Reshaping a nanobody against an HTH cro/C1-type domain-containing protein

Our starting design is a nanobody that rests its CDR2, CDR3 and part of its framework against helices and loops of an HTH cro/C1-type domain-containing protein. Every structure and outcome here is computed, and none has been tested by experiment.

Target sequence: MKTLKELRTDYGLTQEELGELFKVSSRTIQNMEKDSTNIKDSLLSKYMNAFNVKYDDIFLGNEYENFVFMNNKKKSIILAFKEKERQTT

Starting nanobody: QVQLVESGGGMVQPGGSLRLSCAASGFTFKDNRLHWVRRAPGKGPEWVSTIGDDGISTYYADSVKGRFTISRDNAKNTLYLQMNSLKPEDTALYYCAKRPGNGGPNVEFFAYWGQGTQVTVSS

The two are predicted to dock like this:
Amino acid sequence: MKTLKELRTDYGLTQEELGELFKVSSRTIQNMEKDSTNIKDSLLSKYMNAFNVKYDDIFLGNEYENFVFMNNKKKSIILAFKEKERQTT
Amino acid sequence: QVQLVESGGGMVQPGGSLRLSCAASGFTFKDNRLHWVRRAPGKGPEWVSTIGDDGISTYYADSVKGRFTISRDNAKNTLYLQMNSLKPEDTALYYCAKRPGNGGPNVEFFAYWGQGTQVTVSS
Repeated sequence: MKTLKELRTDYGLTQEELGELFKVSSRTIQNMEKDSTNIKDSLLSKYMNAFNVKYDDIFLGNEYENFVFMNNKKKSIILAFKEKERQTT
Repeated sequence: QVQLVESGGGMVQPGGSLRLSCAASGFTFKDNRLHWVRRAPGKGPEWVSTIGDDGISTYYADSVKGRFTISRDNAKNTLYLQMNSLKPEDTALYYCAKRPGNGGPNVEFFAYWGQGTQVTVSS
């Protein structure tokens, strides 16, 4: 599951480049990446089609929820690395 | 105060159908994305389906796509799930749910849940 920001940054696209592709302003992209809770389904469909992802592959939330989501992913990655290191002995 | 009350569960044989309802109050129903989530025995919550606030945009988990249909009636403040071609693996407690805001299907962020309605599919 990925945020809207991750979908864009995983391909190295700027907010301006994505705005051009989706025919919206880069400000619209920036605002949706901060808080996607009110994203219109027409714009959400562009993300799903462009990045070949399903609705349940996308994290949609406000700025706080995005922060919590990303922090939990970081913690999960760190725990997975520590578990692998214990098992390689 | 947000209230969600599910109904319409029961026992059916494989291949059967059920229609679940969720009566909602305490928020502006028409402005909210609403979700169905299920919890099978011994499992955590699983997102099932979402309907957008436009009443047209619908989303389904792969496991139910083509068999389940989500709908809403904004005049009655009611969410529905039509379940067809039911399988034993659909046995679960079914909840309607929403987030504090209008977020996506991320079950760990759902704050408002009903009591659930039991669906049991067995021969």

Numbering runs sequentially along each chain, without an antibody scheme, and residues are the nanobody's unless assigned to the target. W47, T50, Y59 and P105 gather around the target's Y55. Y59 also hydrogen-bonds to target D41, whose negative charge lies near that of our D53 and D54. R33 bonds to the backbone of target I39, and D62 forms a salt bridge with target K54. In CDR3, R99 and G104 bond to the backbone of target L60, R99 pairs with target E65, and N106 and F109 lean on target F59. Each step mutates the incumbent, the best design so far, and is judged against it.

What happens if we make Y59R in CDR2? The mutation is predicted to impair binding. Tyrosine bonds to the target's D41 and lies against its M48 and Y55, whereas with arginine the model finds no reliable pose. Arginine could in principle pair with an aspartate, but it probably cannot replace the ring's packing.

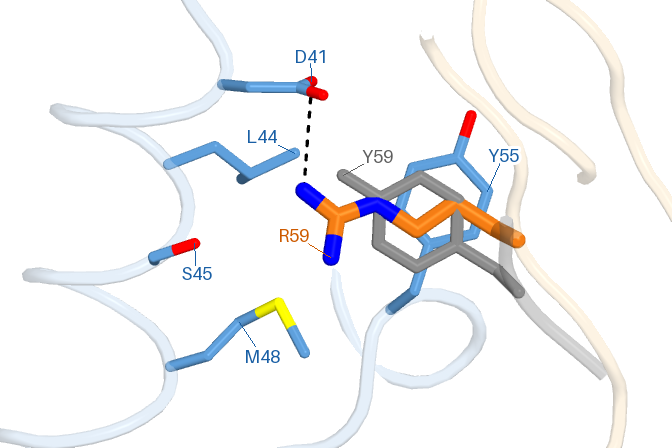
Y59R beside target D41, M48 and Y55, with the old side chain gray, the new one orange and target residues blue. The close-ups each come from a single predicted structure, whose polar contacts are dashed; the discussion ignores those that don't recur across predictions.

What about N106D in CDR3? This is a predicted gain, and it becomes the incumbent. Aspartate keeps the contact with target F59 and adds target M1, while D53 no longer sits close to target D41. The new charge may suit the positive amino terminus at the target's M1, though that is an inference.

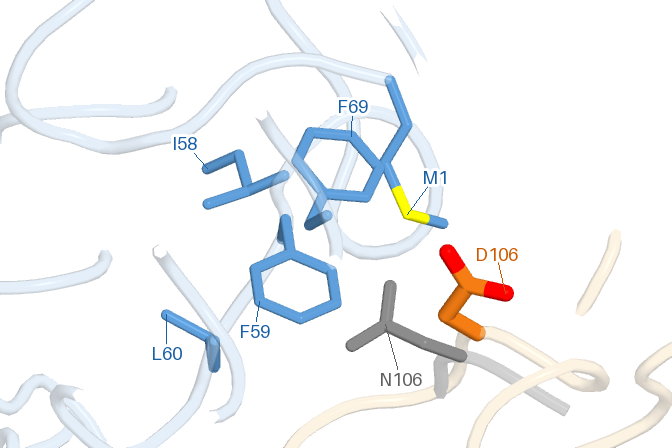
N106D with target M1, F59 and their neighbours.

How does P100A, in the same loop, fare? It is predicted to improve binding, so we carry it forward. Proline only grazes target E65 and alanine makes no lasting contact, so the contacts do not explain the gain. Perhaps the loop settles more easily without proline's constraint.

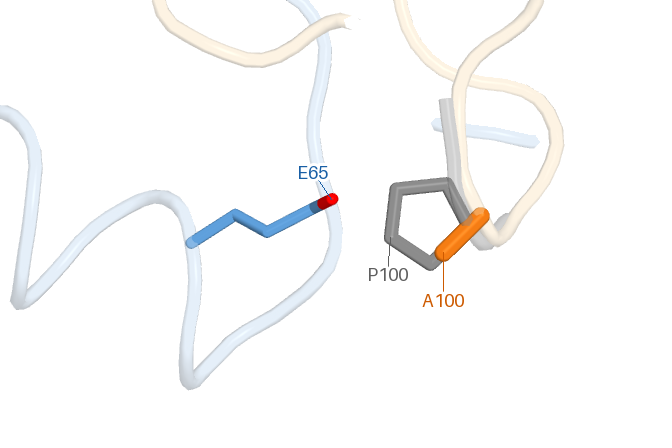
P100A near target E65.

What does a larger ring do in F109W? It is predicted to destabilize the complex. Phenylalanine nestles among the target's F59, E65, V68 and F69, and tryptophan keeps all but the last. The bulkier ring seems to fit this largely hydrophobic patch less well.

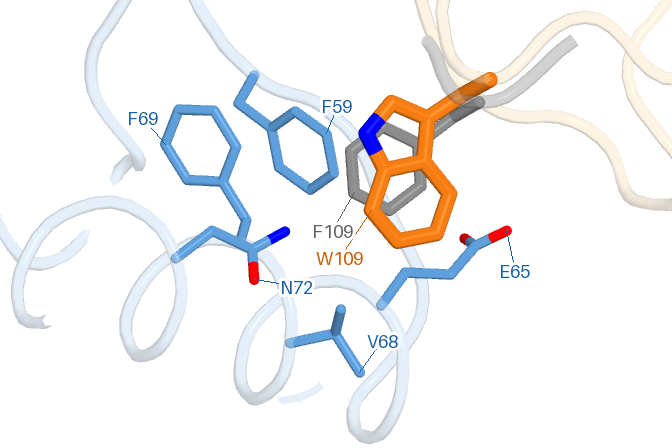
F109W among target F59, E65, V68 and F69.

Suppose we give a CDR3 glycine a side chain, with G103N? The result is a large predicted loss. Glycine brushes target T37 and L60, while the asparagine makes a backbone hydrogen bond with target Y55. R33 trades a bond to the backbone of target T37 for a salt bridge with target D41, which D53 approaches again. G104 loses its bond to target L60, and D106 leaves target M1. In this loop, the new bond apparently comes at its neighbours' expense.

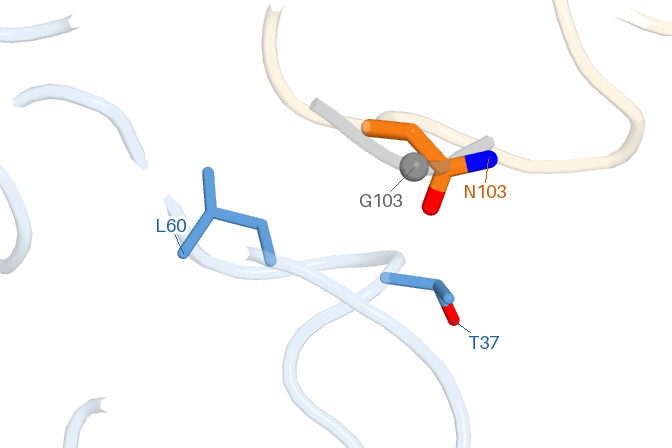
G103N with target T37 and L60.

What if Y59R, R99N and D106F come together? By the model, this design is far less likely to bind. It gives up the tyrosine at target D41 and Y55, the arginine at target L60 and E65, and the aspartate at target M1 and F59, and no trustworthy pose emerges. Y59R is unfavourable alone, but we cannot apportion the rest.

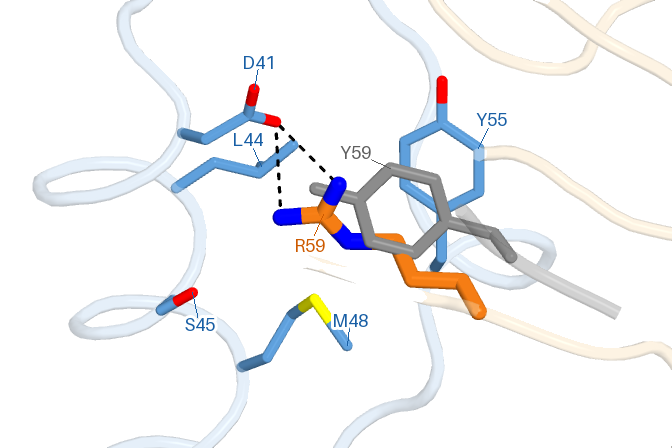
Y59R, one mutation of this step, beside target D41, M48 and Y55.

And R99G by itself? This step is predicted to impair binding. Arginine bonds to the backbone of target L60 and forms a salt bridge with target E65, while glycine keeps no stable contact. D53 also returns toward target D41. Leaving the glutamate without its polar partner is a plausible cost.

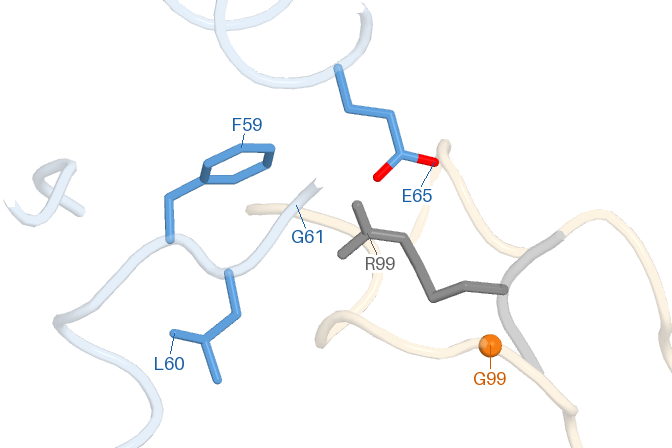
R99G near target L60 and E65.

How does CDR3 take N102L, G103Y and F109Y? They are predicted to destabilize the complex greatly. Position 102 moves from the edge of target T37 onto target E65, Y103 merely skims target M1, and Y109 retains only target V68 from the phenylalanine's patch. The pose shifts, R99 and G104 lose their bonds to target L60, and P105 leaves target Y55. Added bulk may displace the loop, though no one mutation can be blamed.

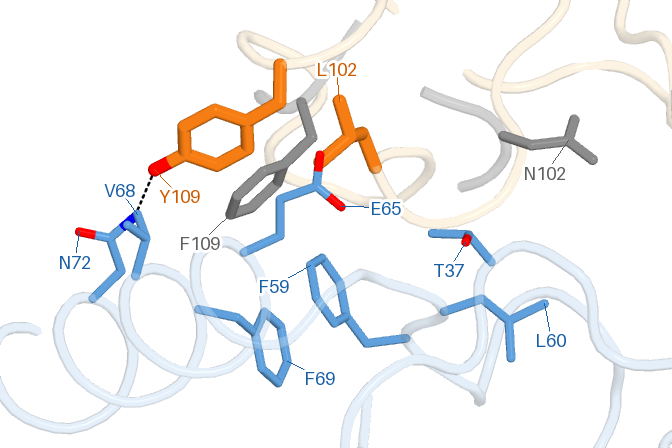
F109Y and N102L with target T37, F59, E65, V68 and F69.

What follows from S57E, N102V and G104F? We get a large predicted loss, with no dependable pose. In the incumbent, S57 hydrogen-bonds to target D41, N102 lightly touches target T37, and G104 pairs backbone to backbone with target L60. Glutamate might repel that aspartate and phenylalanine might crowd the backbone pairing, but this step cannot separate the effects.

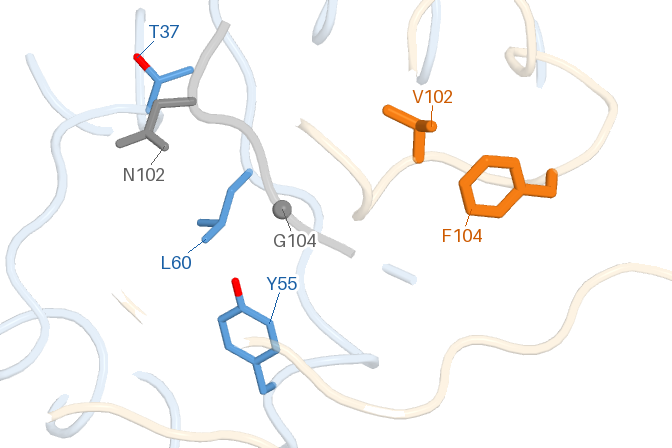
G104F and N102V, laid onto the earlier design's pose, with target T37, Y55 and L60.

Does N32Y in CDR1 make a difference? Predicted binding is essentially unchanged, and the incumbent stays. Neither asparagine nor tyrosine holds a contact with the target, so the ring presumably has nothing to work on.

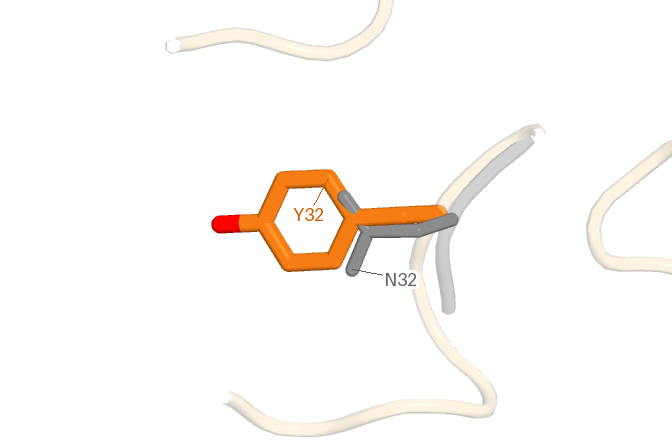
N32Y, with no target residue near enough to draw.

What do D54N, Y59R and G103Y do as a set? They are predicted to impair binding severely. D54 only grazes target D41, as G103 does target T37 and L60, while Y59 is engaged with target D41 and Y55. The variant cannot be placed with confidence, so any benefit from neutralizing D54 is hidden.

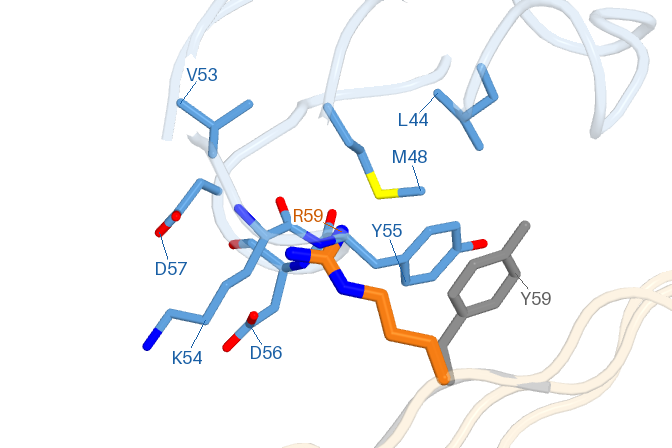
Y59R, laid onto the earlier design's pose, with target M48, K54, Y55 and D56.

Where do K30S, R99G and G103N take us? Together they are predicted to stabilize the complex, and all three enter the incumbent. Position 30 has no lasting contact before or after. G99 gives up the arginine's bonds to target L60 and E65, but N103 now hydrogen-bonds to that glutamate, and N102 settles against target T37. The gain comes even with D53 back near target D41.

Recall that R99G and G103N are each a predicted loss alone. A reasonable reading is that removing arginine makes room for asparagine to take over its partner, although a contribution from K30S cannot be excluded.

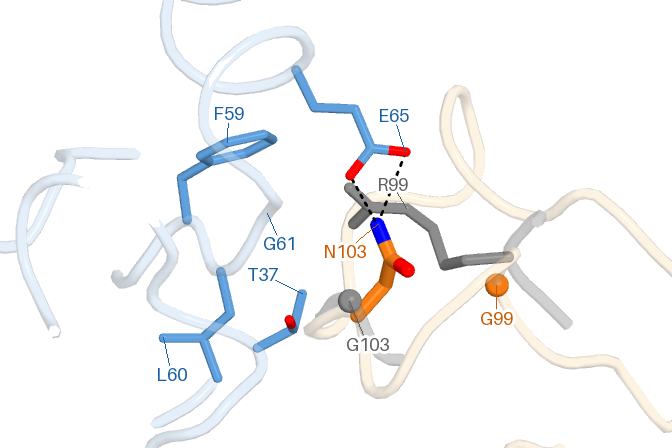
G103N and R99G with target T37, L60 and E65.

What does D106P do to this new incumbent? It makes the nanobody less likely to bind, by the model. Proline touches target M1 and F59 just as aspartate does, so the contacts offer no explanation. The lost charge or a stiffer backbone could be responsible.

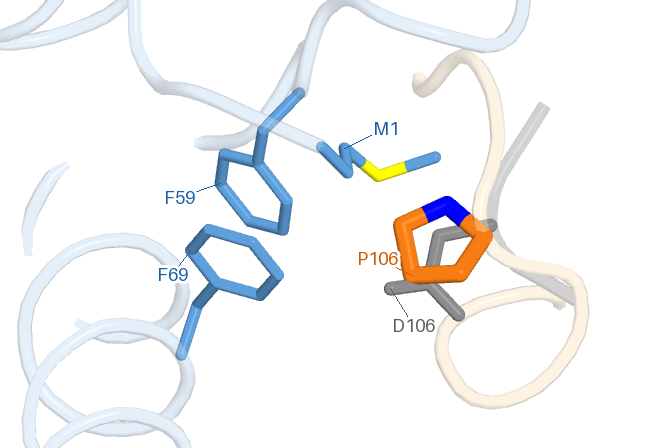
D106P beside target M1, F59 and F69.

How about D53N, N103F and P105K? The combination brings a large predicted loss. N53 removes a like charge near target D41, but F103 exchanges the hydrogen bond for packing against target F59 and E65. K105 abandons proline's seat on target Y55 and D56 and scarcely reaches target M1. Packing by Y59, D62 and N102 on the target's M48, K54 and T37, respectively, also disappears, suggesting a disturbance well beyond the mutated sites.

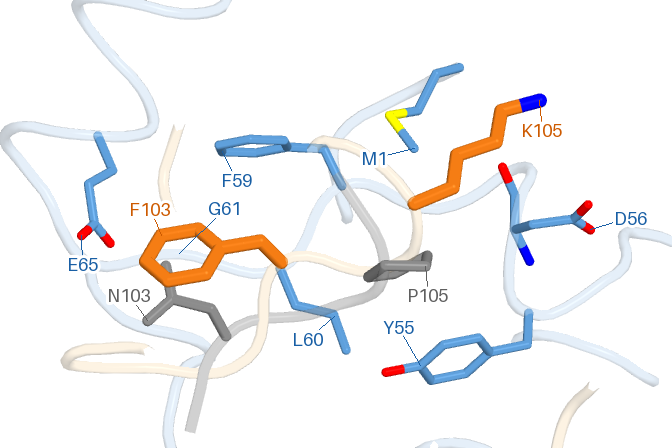
N103F and P105K with target M1, Y55, D56, F59 and E65.

What does N103F do alone? It is predicted to destabilize the complex sharply. The bond to target E65 goes, and the ring only brushes target M1. In a shifted pose, N102 leaves target T37 for target Y55 and I58, while G104 loses its bond to target L60 and D62 its packing on target K54. A large ring seems a poor substitute for a small polar group here.

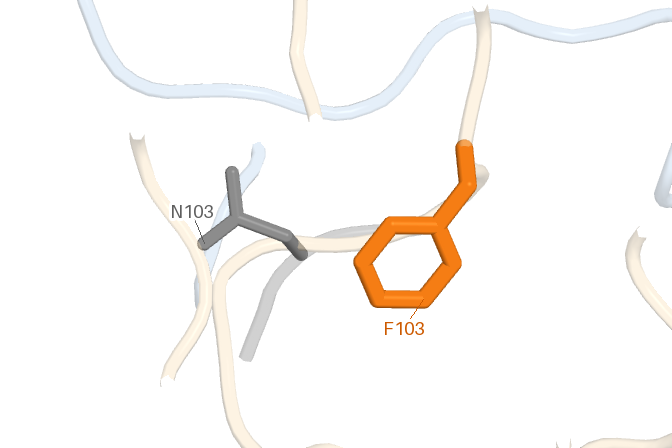
N103F, with the old binder laid onto the new pose and no target residue near enough to draw.

What if we combine N32D with two reversions, N103G and D106N? By the model, binding becomes far less likely. Position 32 still makes no steady contact. G103 loses the bond to target E65 and only skims target T37, Y55 and L60, while N102 stops packing on target T37. N106 keeps target F59 and gains a bond to the backbone of target L60, but loses target M1. With glycine at both 99 and 103, neither can partner the glutamate, which probably contributes.

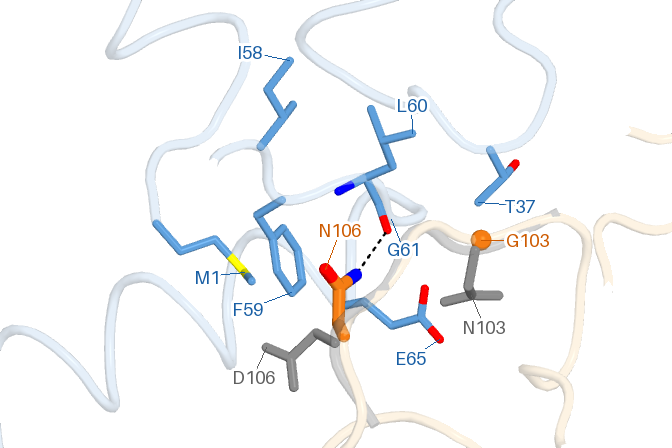
D106N and N103G with target M1, T37, F59, L60 and E65.

The best design overall therefore carries K30S, R99G, P100A, G103N and N106D. Its interface is confidently modelled, and it is predicted to be far more likely to bind than the starting nanobody.

Final nanobody: QVQLVESGGGMVQPGGSLRLSCAASGFTFSDNRLHWVRRAPGKGPEWVSTIGDDGISTYYADSVKGRFTISRDNAKNTLYLQMNSLKPEDTALYYCAKGAGNNGPDVEFFAYWGQGTQVTVSS

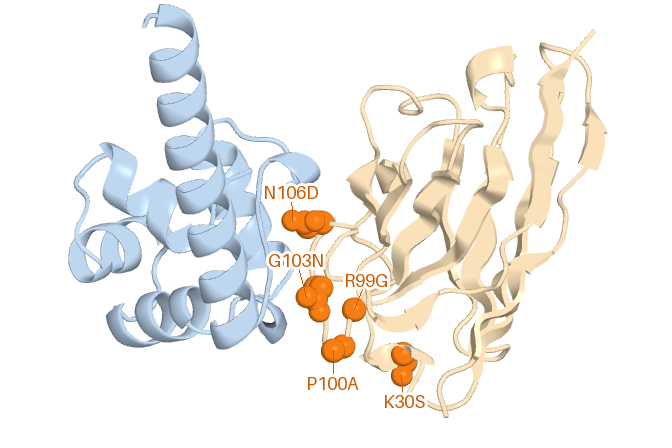
The whole final complex, with the target pale blue, the binder pale orange and side chains that differ from the start as orange spheres.

So what does this target want from a binder? The predictions favor tyrosine at 59, bonding to target D41 and joining W47, T50 and P105 around target Y55. They favor phenylalanine over tryptophan at 109, against target F59, V68 and F69, along with aspartate at 106 beside target M1 and alanine over proline at 100. Every incumbent keeps G104 paired with the backbone of target L60 and supplies a polar partner for target E65, either R99 or, in the best design, N103 with glycine at 99.

The predictions argue against arginine at 59, proline at 106 and aromatic bulk at 103, and, less directly, against large residues at 104 and 105. They also suggest choosing positions 99 and 103 together, since having both R99 and N103, or neither, fares worse than having one.